Student: The target is a GntR family transcriptional regulator from Clostridia: MLLRIEFESDIPIYMQIKNQIIEGIALGMLKEGDELPSIRQLASDFGINLHTVKKAYDILKDEGFLNVHRRKGYVVTKNATADDNFIESLKKEIHPILANAYCRGMTQDEILRICKEILEQFKNKV

The starting binder is this nanobody: DVQLVESGGGLVQPGGSLRLSCAASGFTSSLKAMGWFRQAPGKEREFIGAINVDTGKTDYAVSVKGRFTISRDNSKNTLYLQMNSLRPEDTAVYYCAAERNVFMLPNAPNIYWGQGTLVTVSS

Modelled complex:
């Protein structure tokens, strides 16, 4: 897969990296055991600060999407889970999005249809 | 120890179709991704799309999404790029690329490149 960095975006670069890696896993572009580029290699390829890449990788590791191996560096793993803290955080993040959609007159069925449509993109097929 | 050879480039009229091939040889069992890049005269090399060798999932640049399709013949170690609805701005040298990482990093020293094949879209 190719990472796409938008330097003029309102989204911080480390968040862009984090989100695209998670999306890559969800879409099946990344699988368990896949090795990520080194922090130095990725930073050099995009001309960005090493600390920005490290921040993204360490967040992904702390959230259970990556492990660190002595010889392989950062490696994709399937340790991320939907515990109670994650579910509560998800509710808080979605709440303002749904409020906006509600105020614009969207029905529950319209909102759920959009959610289903997006989730259908994430089905892994062998 | 991996060699990539592109073929199928040529002259085509706007709105036409063309299929590029990339034959991979050598030690190909360690490859994790294959893809296509292009370079127009006086421009930087542009990512077109890639395929994950293990899962078959594809990723495309916005500029070609819906018009270009990447596929791979595992039995022949051949990567294809089907280009439909071609436009004059698609004129470029097209490069096959392969990587032992699932990420395609065009400036990385360990990426494999083919020689390129010229595609010209003109009346």
């Amino acid at each position: 897969m190719l990472l796409r960095i938008e330097f003029e975006s309102d989204i911080p670069i480390y968040m862009q990296i984090k989100n695209q890696i998670i999306e890559g896993i969800a879409l099946g572009m990344l699988k368990e055991g896949d090795e990520l580029p080194s922090i130095r290699q990725l930073a050099s390829d995009f001309g960005i600060n090493l600390h920005t890449v490290k921040k993204a990788y360490d967040i992904l590791k702390d959230e259970g999407f990556l492990n660190v191996h002595r010889r392989k560096g950062y490696v994709v793993t399937k340790n991320a889970t939907a515990d109670d803290n994650f579910i509560e955080s998800l509710k808080k993040e979605i709440h303002p999005i749904l409020a906006n959609a509600y105020c614009r007159g969207m029905t529950q069925d319209e909102i759920l249809r959009i959610c289903k449509e997006i989730l259908e993109q994430f089905k892994n097929k062998v | 120890d991996v060699q990539l050879v592109e073929s199928g480039g040529g002259l085509v009229q706007p709105g036409g179709s063309l299929r590029l091939s990339c034959a991979a040889s050598g030690f190909t069992s360690s490859l994790k991704a294959m893809g296509w890049f292009r370079q127009a005269p006086g421009k930087e090399r542009e990512f077109i799309g890639a395929i994950n060798v293990d899962t078959g999932k594809t990723d495309y640049a916005v500029s070609v999404k819906g018009r270009f399709t990447i596929s791979r013949d595992n039995s022949k170690n051949t990567l294809y790029l089907q280009m439909n609805s071609l436009r004059p701005e698609d004129t470029a040298v097209y490069y096959c690329a392969a990587e032992r990482n699932v990420f395609m990093l065009p400036n990385a020293p360990n990426i494999y490149w083919g020689q390129g094949t010229l595609v010209t879209v003109s009346s």

Tutor: All structures and binding changes here come from computation on predicted interfaces, not from measurement.

Student: Numbering each chain sequentially, the first trial is T55H in CDR2, where threonine hydrogen-bonds to the backbone of target G28. True or false: predicted binding gets weaker.

Tutor: False; predicted binding improves, and this becomes the parent, the design that further substitutions build on. H55 lies against target M29 and K31 and hydrogen-bonds to D34, so its longer reach probably helps. Elsewhere, binder M104 gains a backbone hydrogen bond with target L3, while binder N52 loses its bond to target M29.

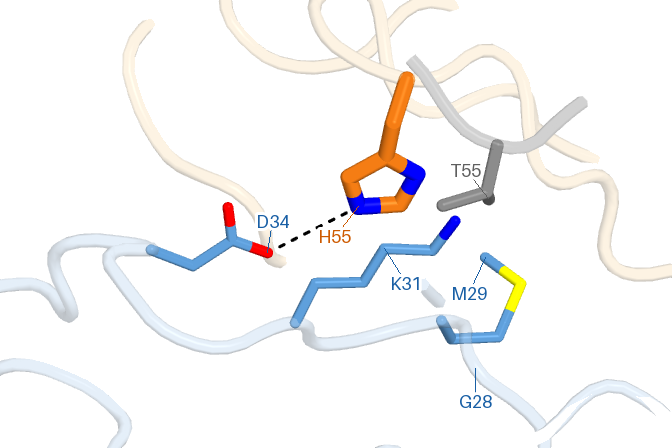
T55H, with the old side chain gray, the new one orange, and target G28, M29, K31 and D34 blue. These views use one predicted model apiece and draw its polar contacts as dashes; only those that persist from model to model count as bonds in the text.

Student: F103 in CDR3 nestles among target M1, L3, I21, L30, L36 and P37. If I introduce F103W, does binding go down?

Tutor: Yes, it is predicted to drop sharply, and no reliable complex emerges. Tryptophan is probably too large for this hydrophobic pocket.

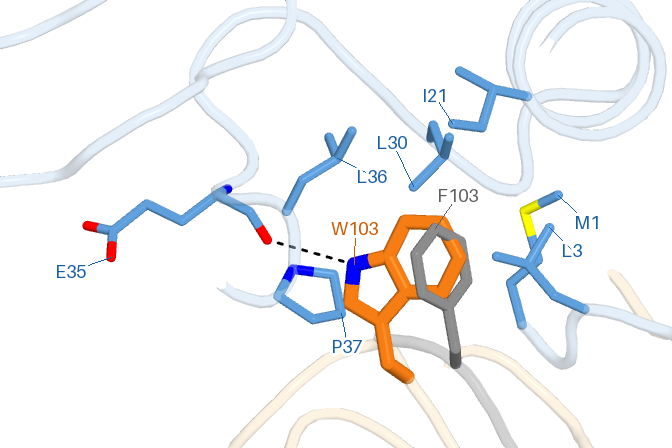
F103W among target M1, L3, I21, L30, L36 and P37.

Student: Binder H55 touches target M29, K31 and D34. Is H55Q an improvement over the parent?

Tutor: No, it is a large predicted step backward, with the binder's placement uncertain. Glutamine can also hydrogen-bond, which suggests that histidine's ring shape matters.

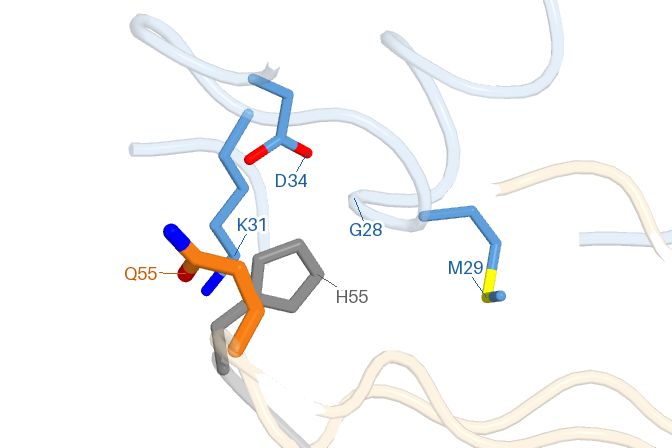
H55Q laid onto the parent's pose, with target G28, M29, K31 and D34.

Student: D59 in CDR2 hydrogen-bonds to the backbone of target L2 and rests against M29. I'm deciding whether to order D59I. Does it bind better or worse?

Tutor: Far worse in the prediction, with no trustworthy arrangement to inspect. Isoleucine cannot form that bond, and its branching near the backbone may fit poorly.

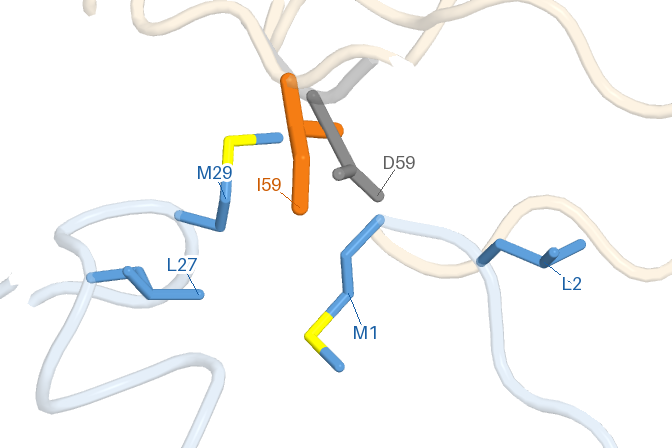
D59I beside target M1, L2, L27 and M29.

Student: V102 in CDR3 pairs its backbone with target M1 and touches L30. Hypothetically, would V102K make binding worse or better?

Tutor: Much worse, as modelled, and the docking is uncertain. A long, charged side chain probably suits the spot beside target L30 poorly.

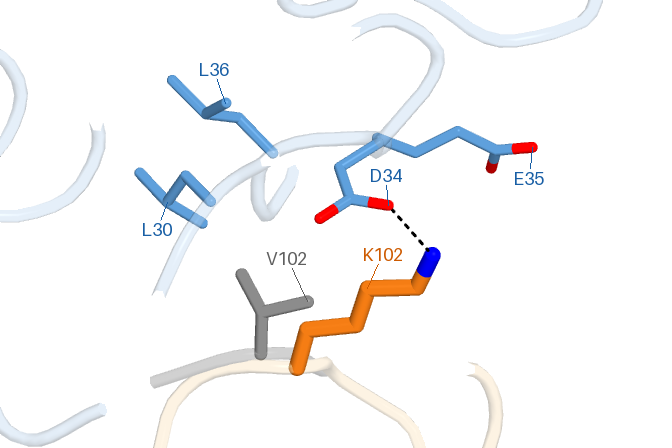
V102K near target L30, D34, E35 and L36.

Student: P109 in CDR3 leans on target D45. I'm curious whether P109Y leaves the target bound more firmly.

Tutor: No, less firmly, by prediction. Tyrosine finds no consistent contact with the target, and losing proline's rigidity may loosen the loop.

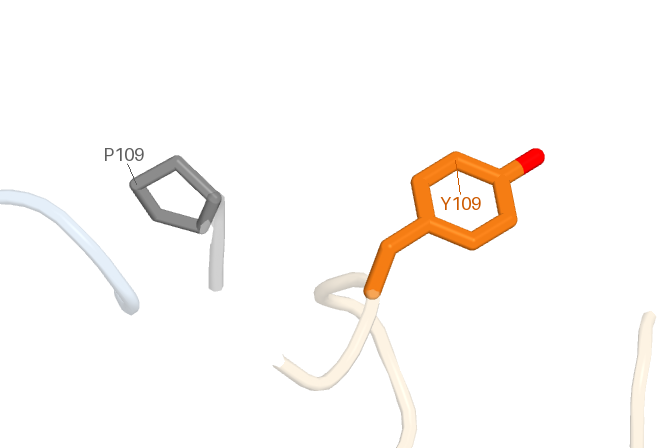
P109Y, with the parent laid onto the new pose and no target residue near enough to draw.

Student: Binder F103 contacts the target pocket that includes L3 and I21. True or false: with F103L, the binder no longer binds as well as the parent.

Tutor: True, it is predicted to bind less well. Leucine keeps target M1, L30, L36 and P37 but no longer reaches L3 or I21, apparently underfilling the pocket.

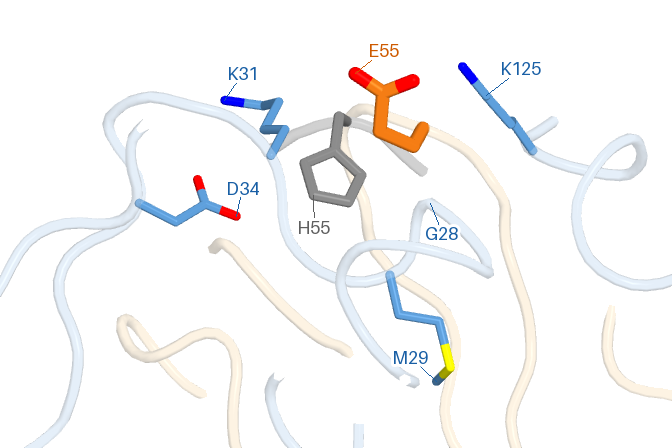
H55E near target G28, M29, K31, D34 and K125.

Student: Before going on, what about the trial just ahead of F103L, which is H55E? It replaces the histidine that touches target M29 and K31 and bonds to D34. Does binding go down?

Tutor: Yes, predicted binding falls steeply, with no dependable structure. Glutamate may be repelled by target D34, though glutamine's result suggests that losing the ring is costly in itself.

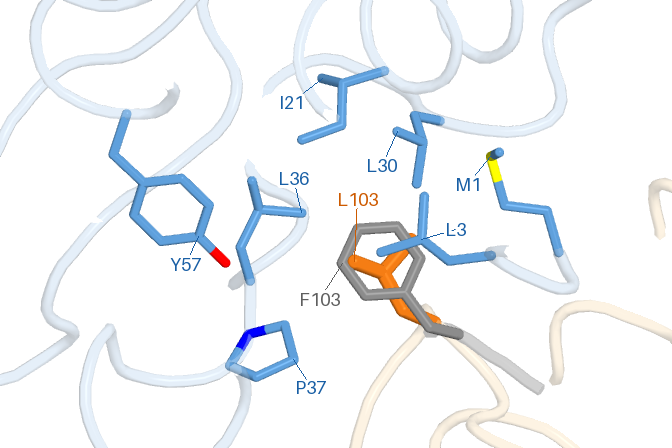
F103L among target M1, L3, I21, L30, L36 and P37.

Student: Binder D59 still bonds to the backbone of target L2 and touches M29. Is D59M an improvement?

Tutor: No, it is predicted to be on par, so the parent keeps D59. Methionine lies against target M1, L2 and M29, and binder N52 regains its bond to the M29 backbone. These gains may offset the lost hydrogen bond, with a flexible chain fitting where isoleucine does not.

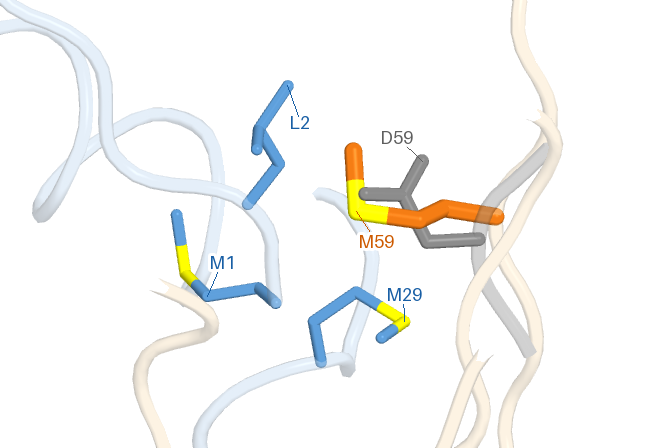
D59M beside target M1, L2 and M29.

Student: N52 in CDR2 only grazes target M29 and D34. If I order N52Y, should I expect better or worse binding?

Tutor: Expect much worse. No convincing complex is predicted, so contacts cannot explain it, but the ring may crowd its neighbours.

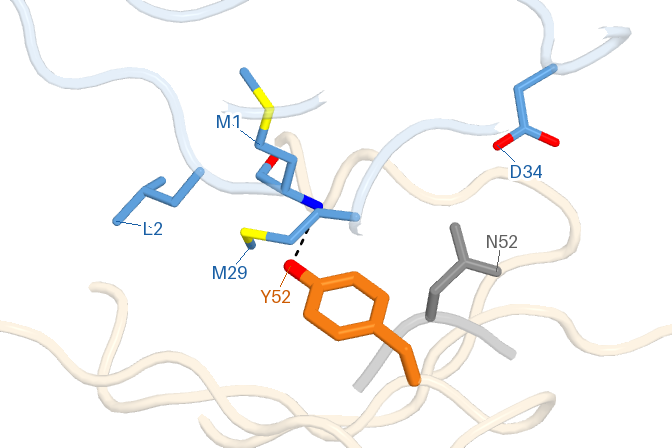
N52Y near target M1, L2, M29 and D34.

Student: N110 in CDR3 just brushes target Q41. Would N110S make binding worse or better?

Tutor: Better, by prediction, and this becomes the parent. S110 hydrogen-bonds to target D45, its short side chain apparently placing a hydroxyl well for that carboxylate.

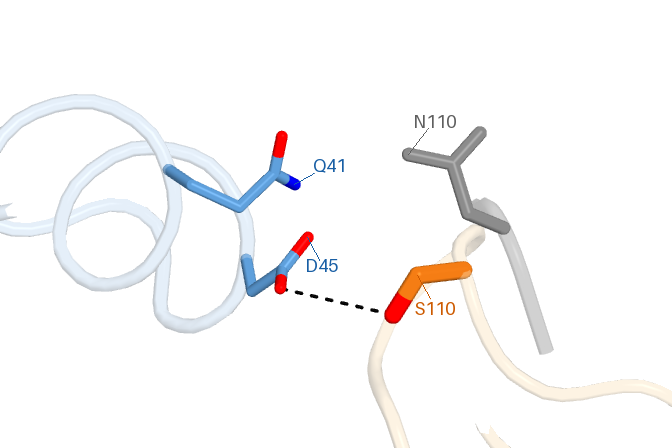
N110S with target Q41 and D45.

Student: L105 in CDR3 contacts target L3, L42, D45 and F46. Does L105V leave the target bound more firmly?

Tutor: Yes, more firmly as modelled, so it is carried forward. Valine keeps only target D45 and F46, binder M104 loses its packing against target M1, and binder E99 comes near the like-charged target D45. These contacts do not explain the gain; perhaps valine suits the loop's shape.

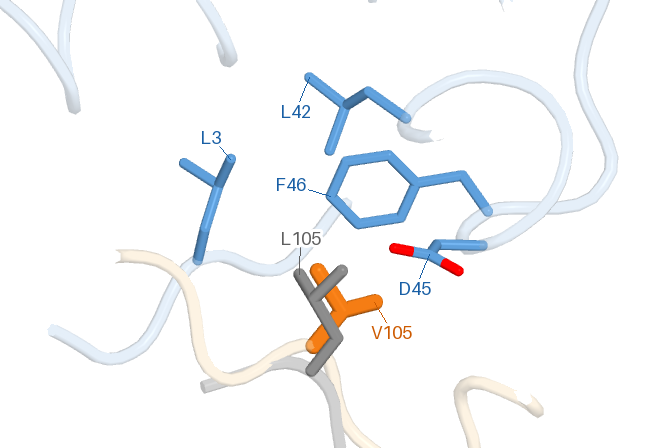
L105V with target L3, L42, D45 and F46.

Student: Binder V102 still pairs with the backbone of target M1 and touches L30. True or false: V102M binds less well than the parent.

Tutor: True, predicted binding weakens. Methionine keeps both contacts and also reaches target D34 and E35. As with lysine, a long chain seems unsuitable, and nonpolar contact with acidic residues may offer little.

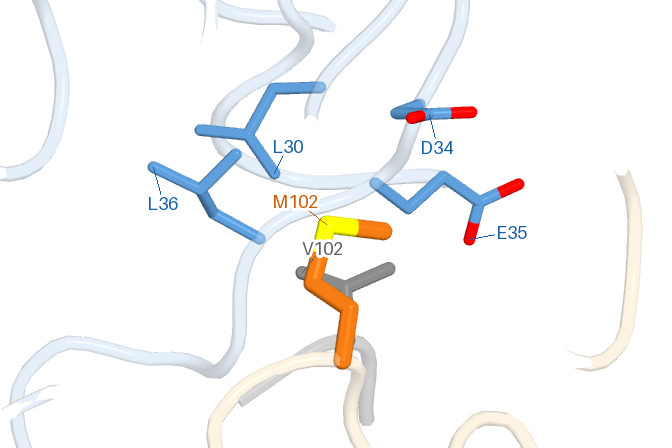
V102M near target L30, D34, E35 and L36.

Student: M104 in CDR3 forms backbone hydrogen bonds with target M1 and L3. If I introduce M104V, does binding go down?

Tutor: No, it holds steady in the prediction, and the parent keeps M104. Both bonds persist, suggesting that the backbone does the work here.

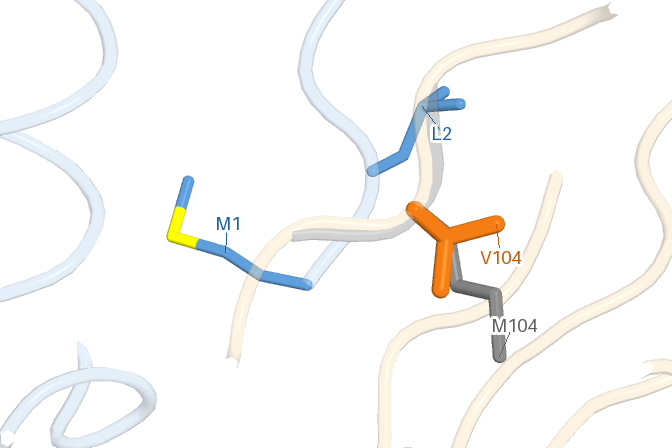
M104V beside target M1 and L2.

Student: Binder D59 now touches target M1 and M29 while bonding to the L2 backbone. Is D59F an improvement?

Tutor: No, it is a large predicted setback. Phenylalanine retains only target M29, and binder K57 loses its contact with that residue. The rigid ring probably cannot adapt as methionine does to make up for the missing bond.

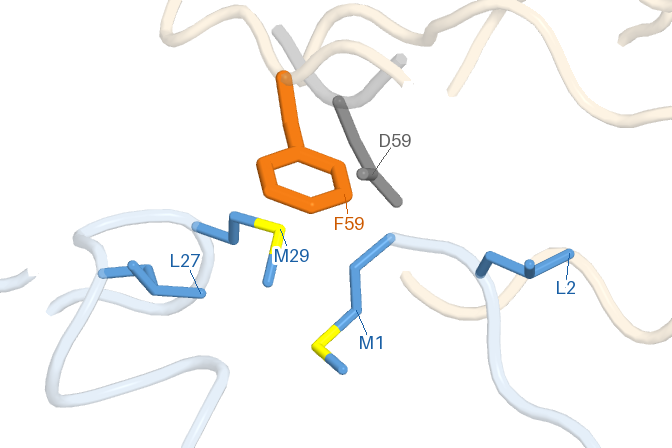
D59F beside target M1, L2, L27 and M29.

Student: In the current parent, N52 still only skims target M29 and D34. Does N52Y bind better or worse in this background?

Tutor: Far worse again, by prediction. Tyrosine bonds to the backbones of target M1 and L2 and presses against M1 and M29. However, binder H55 loses its bond to target D34, and binder D59 its bond to target L2. The ring seems to displace more valuable interactions than it adds.

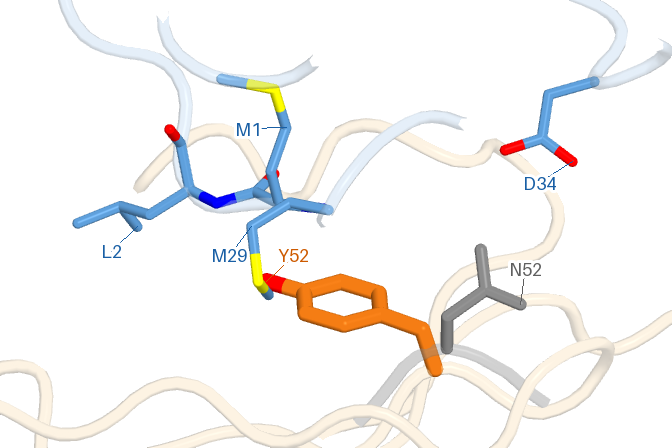
N52Y with target M1, L2, M29 and D34.

Student: Which design comes out best overall?

Tutor: The one carrying T55H, L105V and N110S, predicted to bind far better than the start, with a confidently modelled interface: DVQLVESGGGLVQPGGSLRLSCAASGFTSSLKAMGWFRQAPGKEREFIGAINVDHGKTDYAVSVKGRFTISRDNSKNTLYLQMNSLRPEDTAVYYCAAERNVFMVPNAPSIYWGQGTLVTVSS

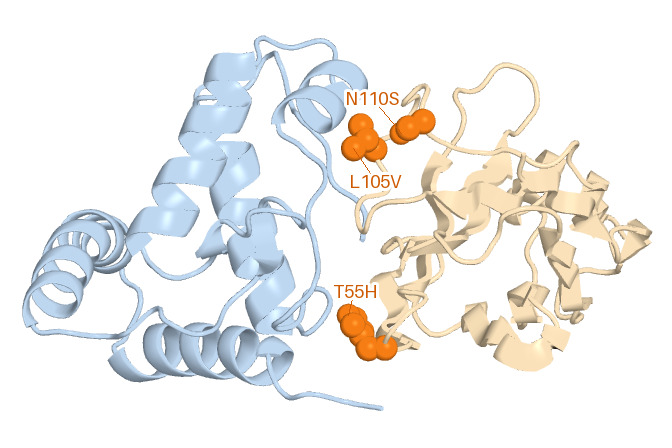
The final complex, with the target pale blue, the binder pale orange and the substituted side chains as orange spheres.

Student: So what does this target want from a binder?

Tutor: The predictions favor a CDR3 whose backbone at 102 and 104 pairs with target M1 and L3, with phenylalanine at 103 filling the hydrophobic pocket. They prefer compact valines at binder positions 102 and 105, proline at 109, and serine at 110 to bond with target D45, while 104 accepts methionine or valine.

In CDR2, they favor histidine at 55, reaching target D34, and aspartate or flexible methionine at 59, beside target L2. On the binder, they argue against tyrosine at 52 or 109, glutamine or glutamate at 55, isoleucine or phenylalanine at 59, long side chains at 102, and a larger or smaller residue at 103.